Scientist: The target is a cupin domain-containing protein from unclassified Lentisphaerota, possibly a single domain of it: MIKLAGTYELETRKNMKSGPGEVTLEKFFVKEDFGGGQRVRVCSKLILPPGSGIGLHAHEGEDEVYIVTKGRGKVNDNGTIAEITVGDTVLTGKGNSHAVECVGDETLEIIALVVTY

The starting design is a 94-residue minibinder: QTLKELIDEVNELFYRFKKQLEYVPSENKEYFKEQFNELESIFDNYIDYYYDEYEGGSDAAAAAEAEEEEAILYEFAQYMLEELKELMEELLQQ

A model of the two together, with the target as the first chain:
């Protein structure tokens, strides 16, 4: 299955996970697109403009991978706080929590992959 | 008001409540944090269902079943909004 850039469904969430501002998900694939047990729940680009973030939340029975592709962010990964930039990755699962917010004047873009156990 | 607009309203009120908690006196803060966390956990499960199953994955449901499901989702979001508004009013009276 090949999907072309610019054809993806966009989904905007206001105050995602009790976070500030609005986050847009550019949905690359949906759960139904996957084979097996359809264990990939999210395969999207997260678009966080300046002033936006995703609030602290837990991942139970699943893992989430962040891959930063544009801009800078501040992540709280289960109590570890760090700035992240292009090329950095975050893996959160096993009941751990994370949050992320855009830092600076450039939009933060993250590829997010959520895989259920 | 659409279901999406109602969901956005509930999410905004959760955010405002979280910000308002920062100003609650320490003697009352734990009570409101516990109530907030309970409501947020329930609504997070609802949000996951709404985006992943109802909007993102369900395309095989009959029209009548889709209308009934939307009504149930709307009623639950209204319930969450009412509960959260009541809790916010209680918090502001402290």
């Amino acid at each position: 299955m090949i999907k072309l850039a610019g054809t993806y469904e966009l989904e905007t969430r206001k105050n995602m996970k009790s976070g500030p501002g609005e986050v847009t998900l550019e949905k690359f694939f949906v759960k139904e697109d996957f084979g097996g047990g359809q264990r990939v729940r999210v395969c999207s680009k997260l678009i966080l403009p300046p002033g936006s973030g995703i609030g602290l939340h837990a991942h139970e029975g699943e893992d989430e991978v962040y891959i930063v592709t544009k801009g800078r962010g501040k992540v709280n990964d289960n109590g570890t706080i760090a700035e992240i930039t292009v090329g950095d990755t975050v893996l959160t699962g096993k009941g751990n929590s994370h949050a992320v917010e855009c830092v600076g004047d450039e939009t933060l873009e993250i590829i997010a992959l959520v895989v259920t156990y | 008001q659409t279901l999406k607009e109602l969901i956005d309203e509930v999410n905004e009120l959760f955010y405002r409540f979280k910000k308002q908690l920062e100003y609650v006196p320490s003697e009352n803060k734990e009570y409101f944090k516990e109530q907030f966390n309970e409501l947020e956990s329930i609504f997070d499960n609802y949000i996951d269902y709404y985006y992943d199953e109802y909007e993102g994955g369900s395309d095989a449901a009959a029209a009548a079943e889709a209308e009934e499901e939307e009504a149930i989702l709307y009623e639950f979001a209204q319930y969450m909004l009412e509960e959260l508004k009541e809790l916010m009013e209680e918090l502001l009276q402290q």

Where does it sit?

Colleague: Binder helix 1 lies along the target's T12 to P20, a strand running into a loop. Helix 2 reaches target S18 and presents acidic side chains to K17, K31 and R41. All structures and effects here come from a model's assessment of the predicted interface, not from measurement.

Scientist: What do N11S in helix 1 and S58V in a loop do?

Colleague: They are expected to help, and both are kept. Serine, like asparagine, only grazes target K14 and N15, and position 58 has no lasting contact, so the contacts don't explain the gain.

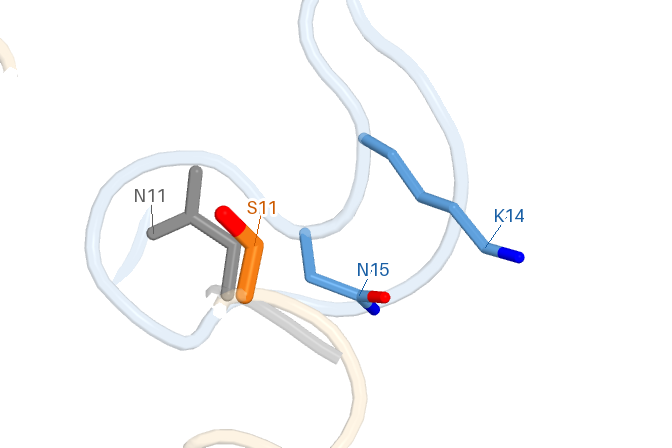
N11S beside target K14 and N15, with the old side chain gray, the new one orange and target residues blue. These views use one predicted model apiece and draw its polar contacts as dashes; a bond that most other predictions lack is treated as absent in the text.

Scientist: And Y15F in helix 1 with F36M in helix 2?

Colleague: That mutant is predicted to weaken binding. Phenylalanine keeps tyrosine's packing against target N15, S18, G19 and P20. Position 36 loses a faint contact with target S18, while binder K18 settles against that serine. Either the missing hydroxyl or the lost ring at 36 could be responsible.

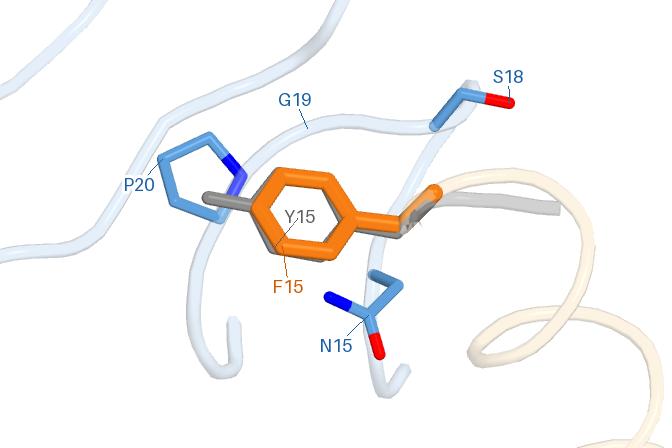
Y15F with target N15, S18, G19 and P20.

Scientist: What about S11Q?

Colleague: It is expected to hurt badly. Glutamine rests against target N15 and hydrogen-bonds to its backbone, where serine hardly touches. Those added contacts don't explain the loss, though a small side chain may simply fit better here.

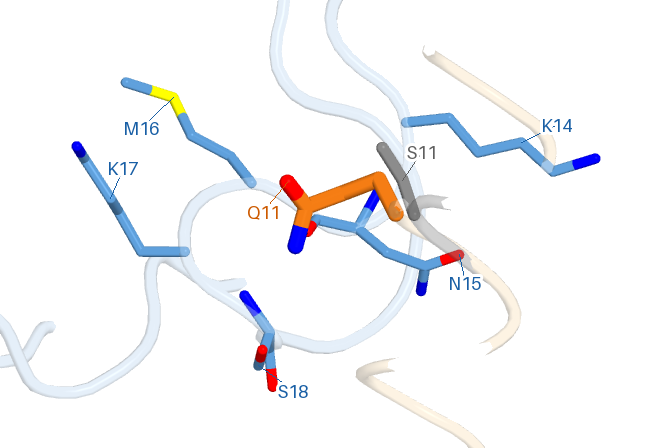
S11Q alongside target K14 through S18.

Scientist: How does D44N in helix 2 fare?

Colleague: Binding is predicted to strengthen, so it joins the best design so far. Both residues brush target K17, and asparagine also brushes H57. Removing a charge from this very acidic helix may be useful, but the contacts are too faint to say.

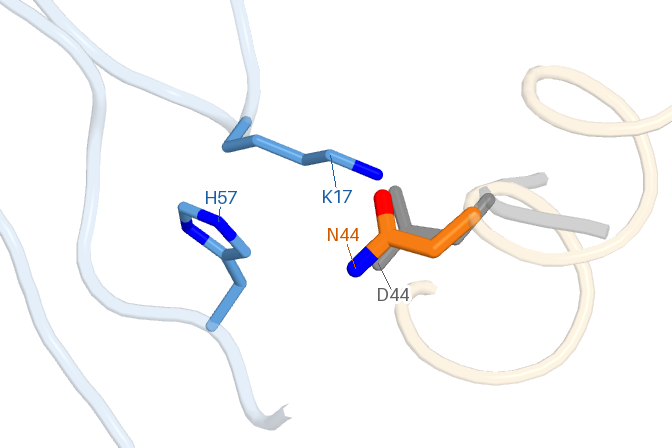
D44N near target K17 and H57.

Scientist: Suppose we combine K18A in helix 1, G56P in the loop and E86A in helix 3?

Colleague: Together they are expected to hurt. Alanine gives up lysine's light contacts with target K17, S18, G55 and L56, while positions 56 and 86 make no regular contact. That suggests K18A, without isolating it.

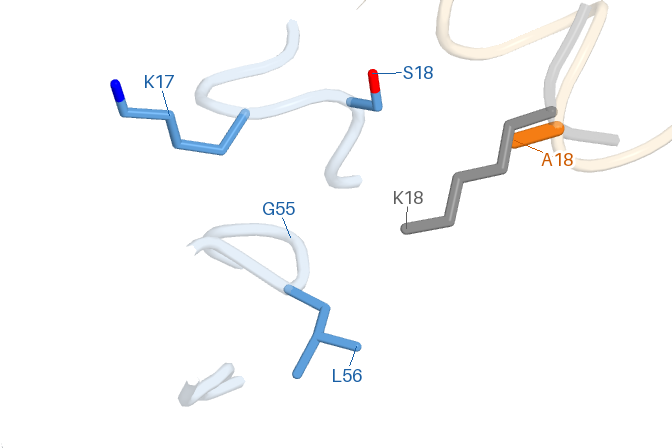
K18A with target K17, S18, G55 and L56.

Scientist: And G56P alone?

Colleague: Predicted binding is about the same, so glycine stays. Neither residue engages the target here, which points to the other two mutations for the previous loss.

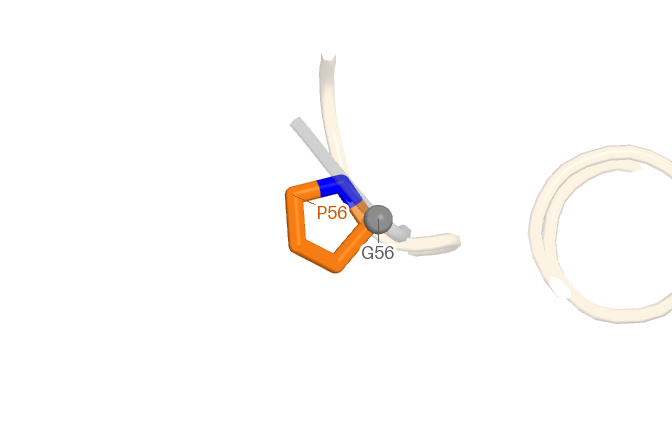
G56P, with no target residue close enough to draw.

Scientist: What happens with E40A in helix 2?

Colleague: It is predicted to weaken binding greatly. Glutamate hydrogen-bonds to target S18, which alanine's methyl group cannot do, and the mutant can no longer be placed reliably on the target. That bond probably anchors the binder to the target loop.

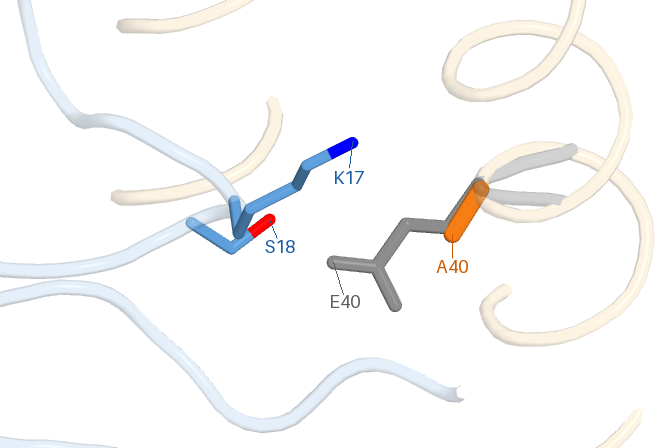
E40A laid onto the earlier design's pose, near target K17 and S18.

Scientist: How about K18H with Y51S in helix 2?

Colleague: The pair is expected to hurt. Histidine leans on target S18 and hydrogen-bonds to it. Serine replaces tyrosine's packing against target E11 and R13 with hydrogen bonds to E11 and K27, and binder D48 gains a salt bridge to target R13. These polar contacts may not repay the loss of a broad aromatic surface, though histidine could share the blame.

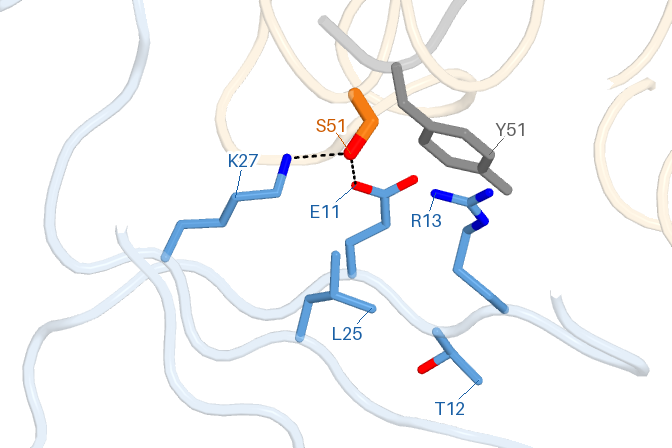
Y51S among target E11, T12, R13, L25 and K27.

Scientist: What if G56P comes with D59S in the same loop?

Colleague: No real change is expected, and the mutant is set aside. Neither position holds on to the target. Binder E53 is no longer close to the like-charged target E32, but without evident benefit.

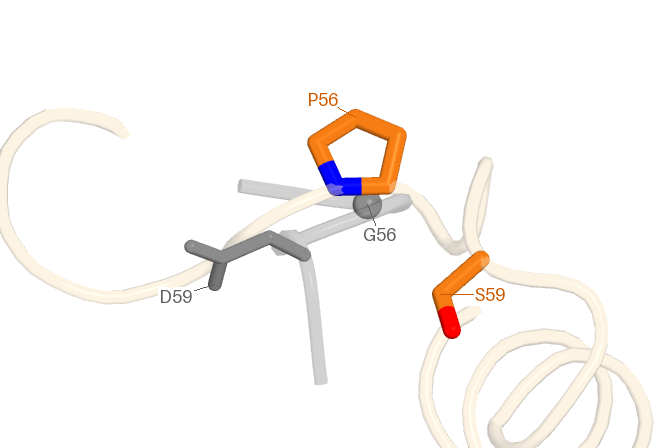
G56P and D59S, with no target residue within drawing range.

Scientist: And S11Q, N44D and, in helix 3, A64E?

Colleague: Binding is predicted to weaken sharply. Q11 again bonds to the backbone of target N15, position 44 loses its glancing contact with target H57, and position 64 has no partner. The first two mutations are each unfavorable in single comparisons, so both probably contribute.

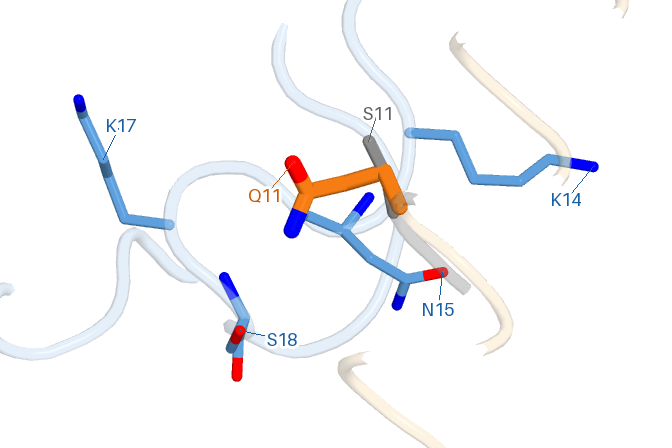
S11Q with target K14, N15, K17 and S18.

Scientist: What does D8E in helix 1 do?

Colleague: It is expected to hurt. Either acid lies against target K14, but in the mutant, binder E55 comes near target E11, another negative charge. The extra methylene may shift how the binder sits.

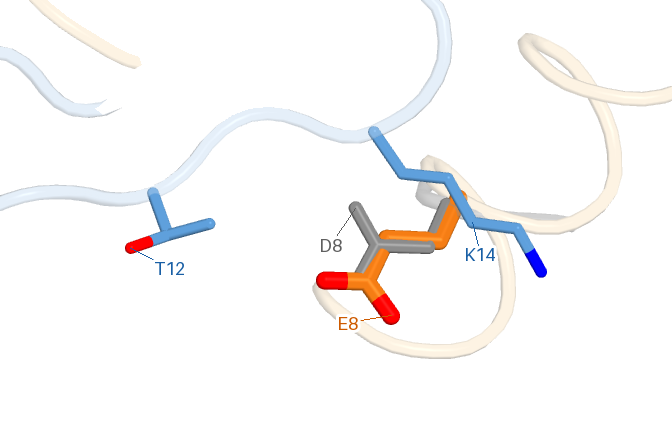
D8E beside target T12 and K14.

Scientist: And Y15K with K18N?

Colleague: They are predicted to weaken binding severely, leaving no trustworthy bound arrangement. The ring that covers target N15 and S18 through P20 is gone, as is the lysine at 18. A flexible, charged chain is probably a poor substitute against that glycine and proline, although the two mutations aren't separated.

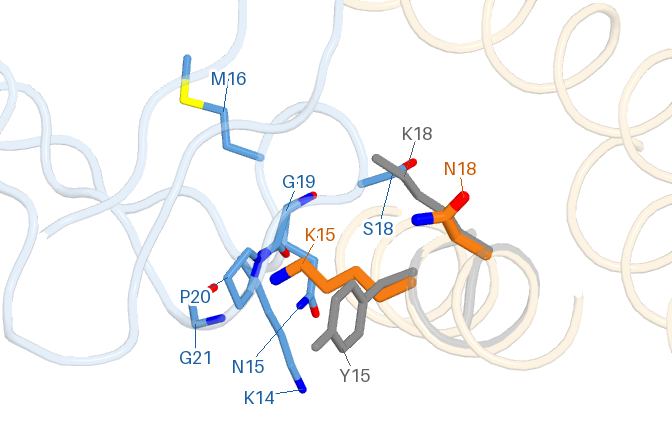
Y15K and K18N laid onto the earlier design's pose, near target N15, S18, G19 and P20.

Scientist: What about Y23V in helix 1, with E55G and D59S in the loop?

Colleague: This mutant is expected to help and becomes the best design so far. Binder E55 sits near target E32, so glycine plausibly relieves repulsion. Positions 23 and 59 have no persistent contact before or after, but the credit can't be assigned to one mutation.

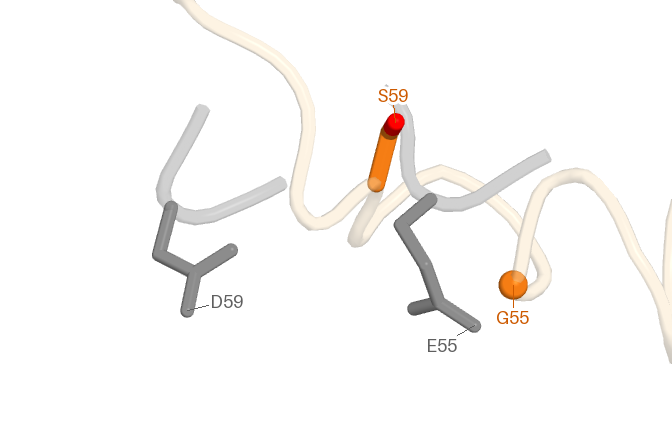
E55G and D59S, with no target residue near enough to show.

Scientist: How does G56P do on this background?

Colleague: Here it is predicted to strengthen binding, and it is carried forward. Where glycine has no stable contact, proline nestles against target L10 and E11, and its backbone hydrogen-bonds to target K27. Binder N44 now presses on target K17, the backbone of binder S59 bonds to target E32, and binder D48 switches its salt bridge from target R41 to R13. Proline is neutral earlier, even with D59S, so the neighboring G55 may let the stiffened loop reach the target. A role for V23 isn't excluded.

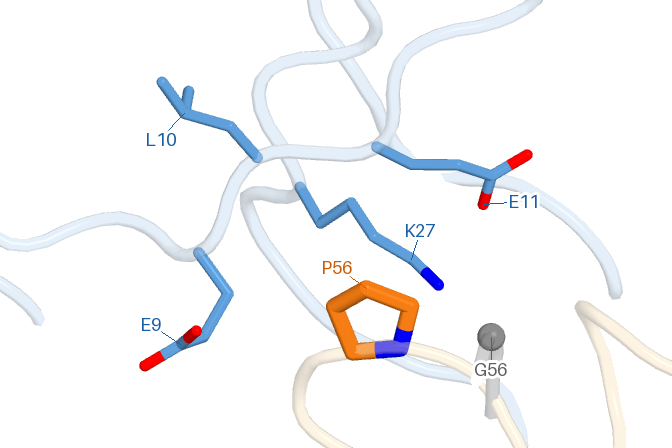
G56P with the old binder laid onto the new pose, beside target E9, L10, E11 and K27.

Scientist: And F17M in helix 1, with Y79D and E82D in helix 3?

Colleague: They are expected to make little difference and aren't kept. None engages the target directly. Binder D48 trades target R13 for R41 and approaches the like-charged target E62.

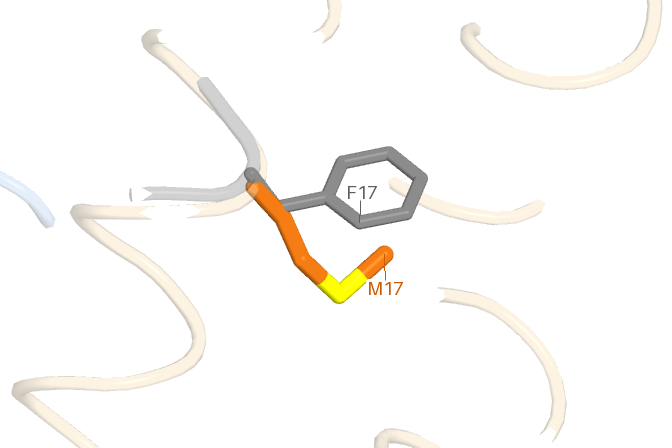
F17M, with no target residue close enough to appear.

Scientist: What of L39H and Y54F in helix 2, plus M80T in helix 3?

Colleague: Predicted binding holds about level, so the best design so far stands. All three lack consistent target contacts. Binder D48 gains a salt bridge with target R41 while binder E53 loses its bridge with target K31, perhaps an even exchange.

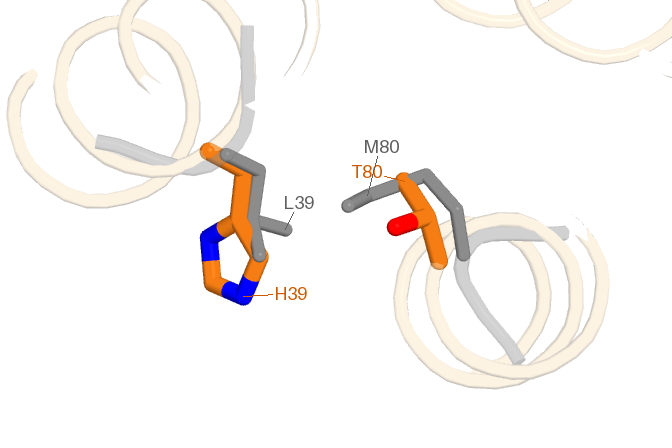
L39H and M80T, with no target residue in drawing range.

Scientist: And F14L with E22K, both in helix 1?

Colleague: The mutant is expected neither to help nor to hurt, and is dropped. Leucine skims target S18 just as phenylalanine does, and position 22 finds no partner with either charge.

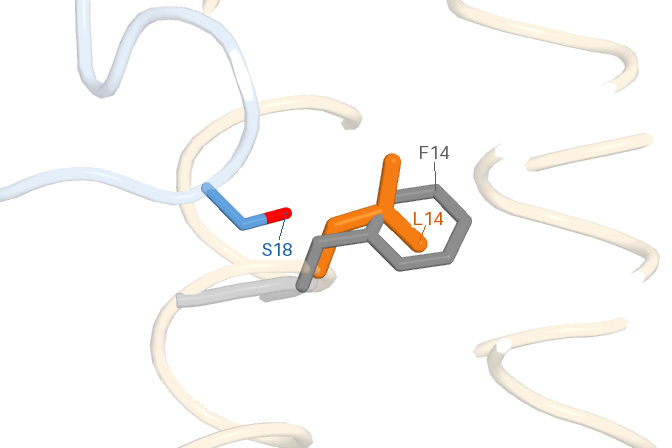
F14L next to target S18.

Scientist: Which design comes out best overall?

Colleague: The one carrying N11S, Y23V, D44N, E55G, G56P, S58V and D59S. It is predicted to bind far better than the start, with a confidently modelled interface: QTLKELIDEVSELFYRFKKQLEVVPSENKEYFKEQFNELESIFNNYIDYYYDEYGPGVSAAAAAEAEEEEAILYEFAQYMLEELKELMEELLQQ

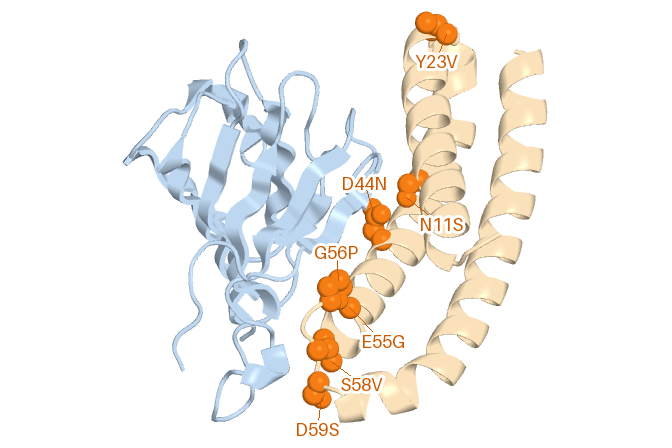
The whole final complex, with the target pale blue, the binder pale orange and side chains that differ from the start as orange spheres.

Scientist: So what does this target want from a binder?

Colleague: The predictions favor a hydrogen-bonding glutamate at binder position 40 for target S18, and tyrosines at 15 and 51, the first against target N15, G19 and P20, the second against target E11 and R13. The evidence for both rings comes from paired mutations. Acids meet the target's basic residues: binder D8 and E12 at K14, D48 at R13 and K17, D52 at R41, and E53 at K31. The predictions also favor a small serine at 11, a neutral asparagine at 44, probably lysine at 18, and proline at 56 in a loop that has glycine at 55.

They disfavor glutamine at 11, a longer acid at 8, alanine at 40 and, less certainly, losing either ring or leaving an acid at 55 near target E11 or E32.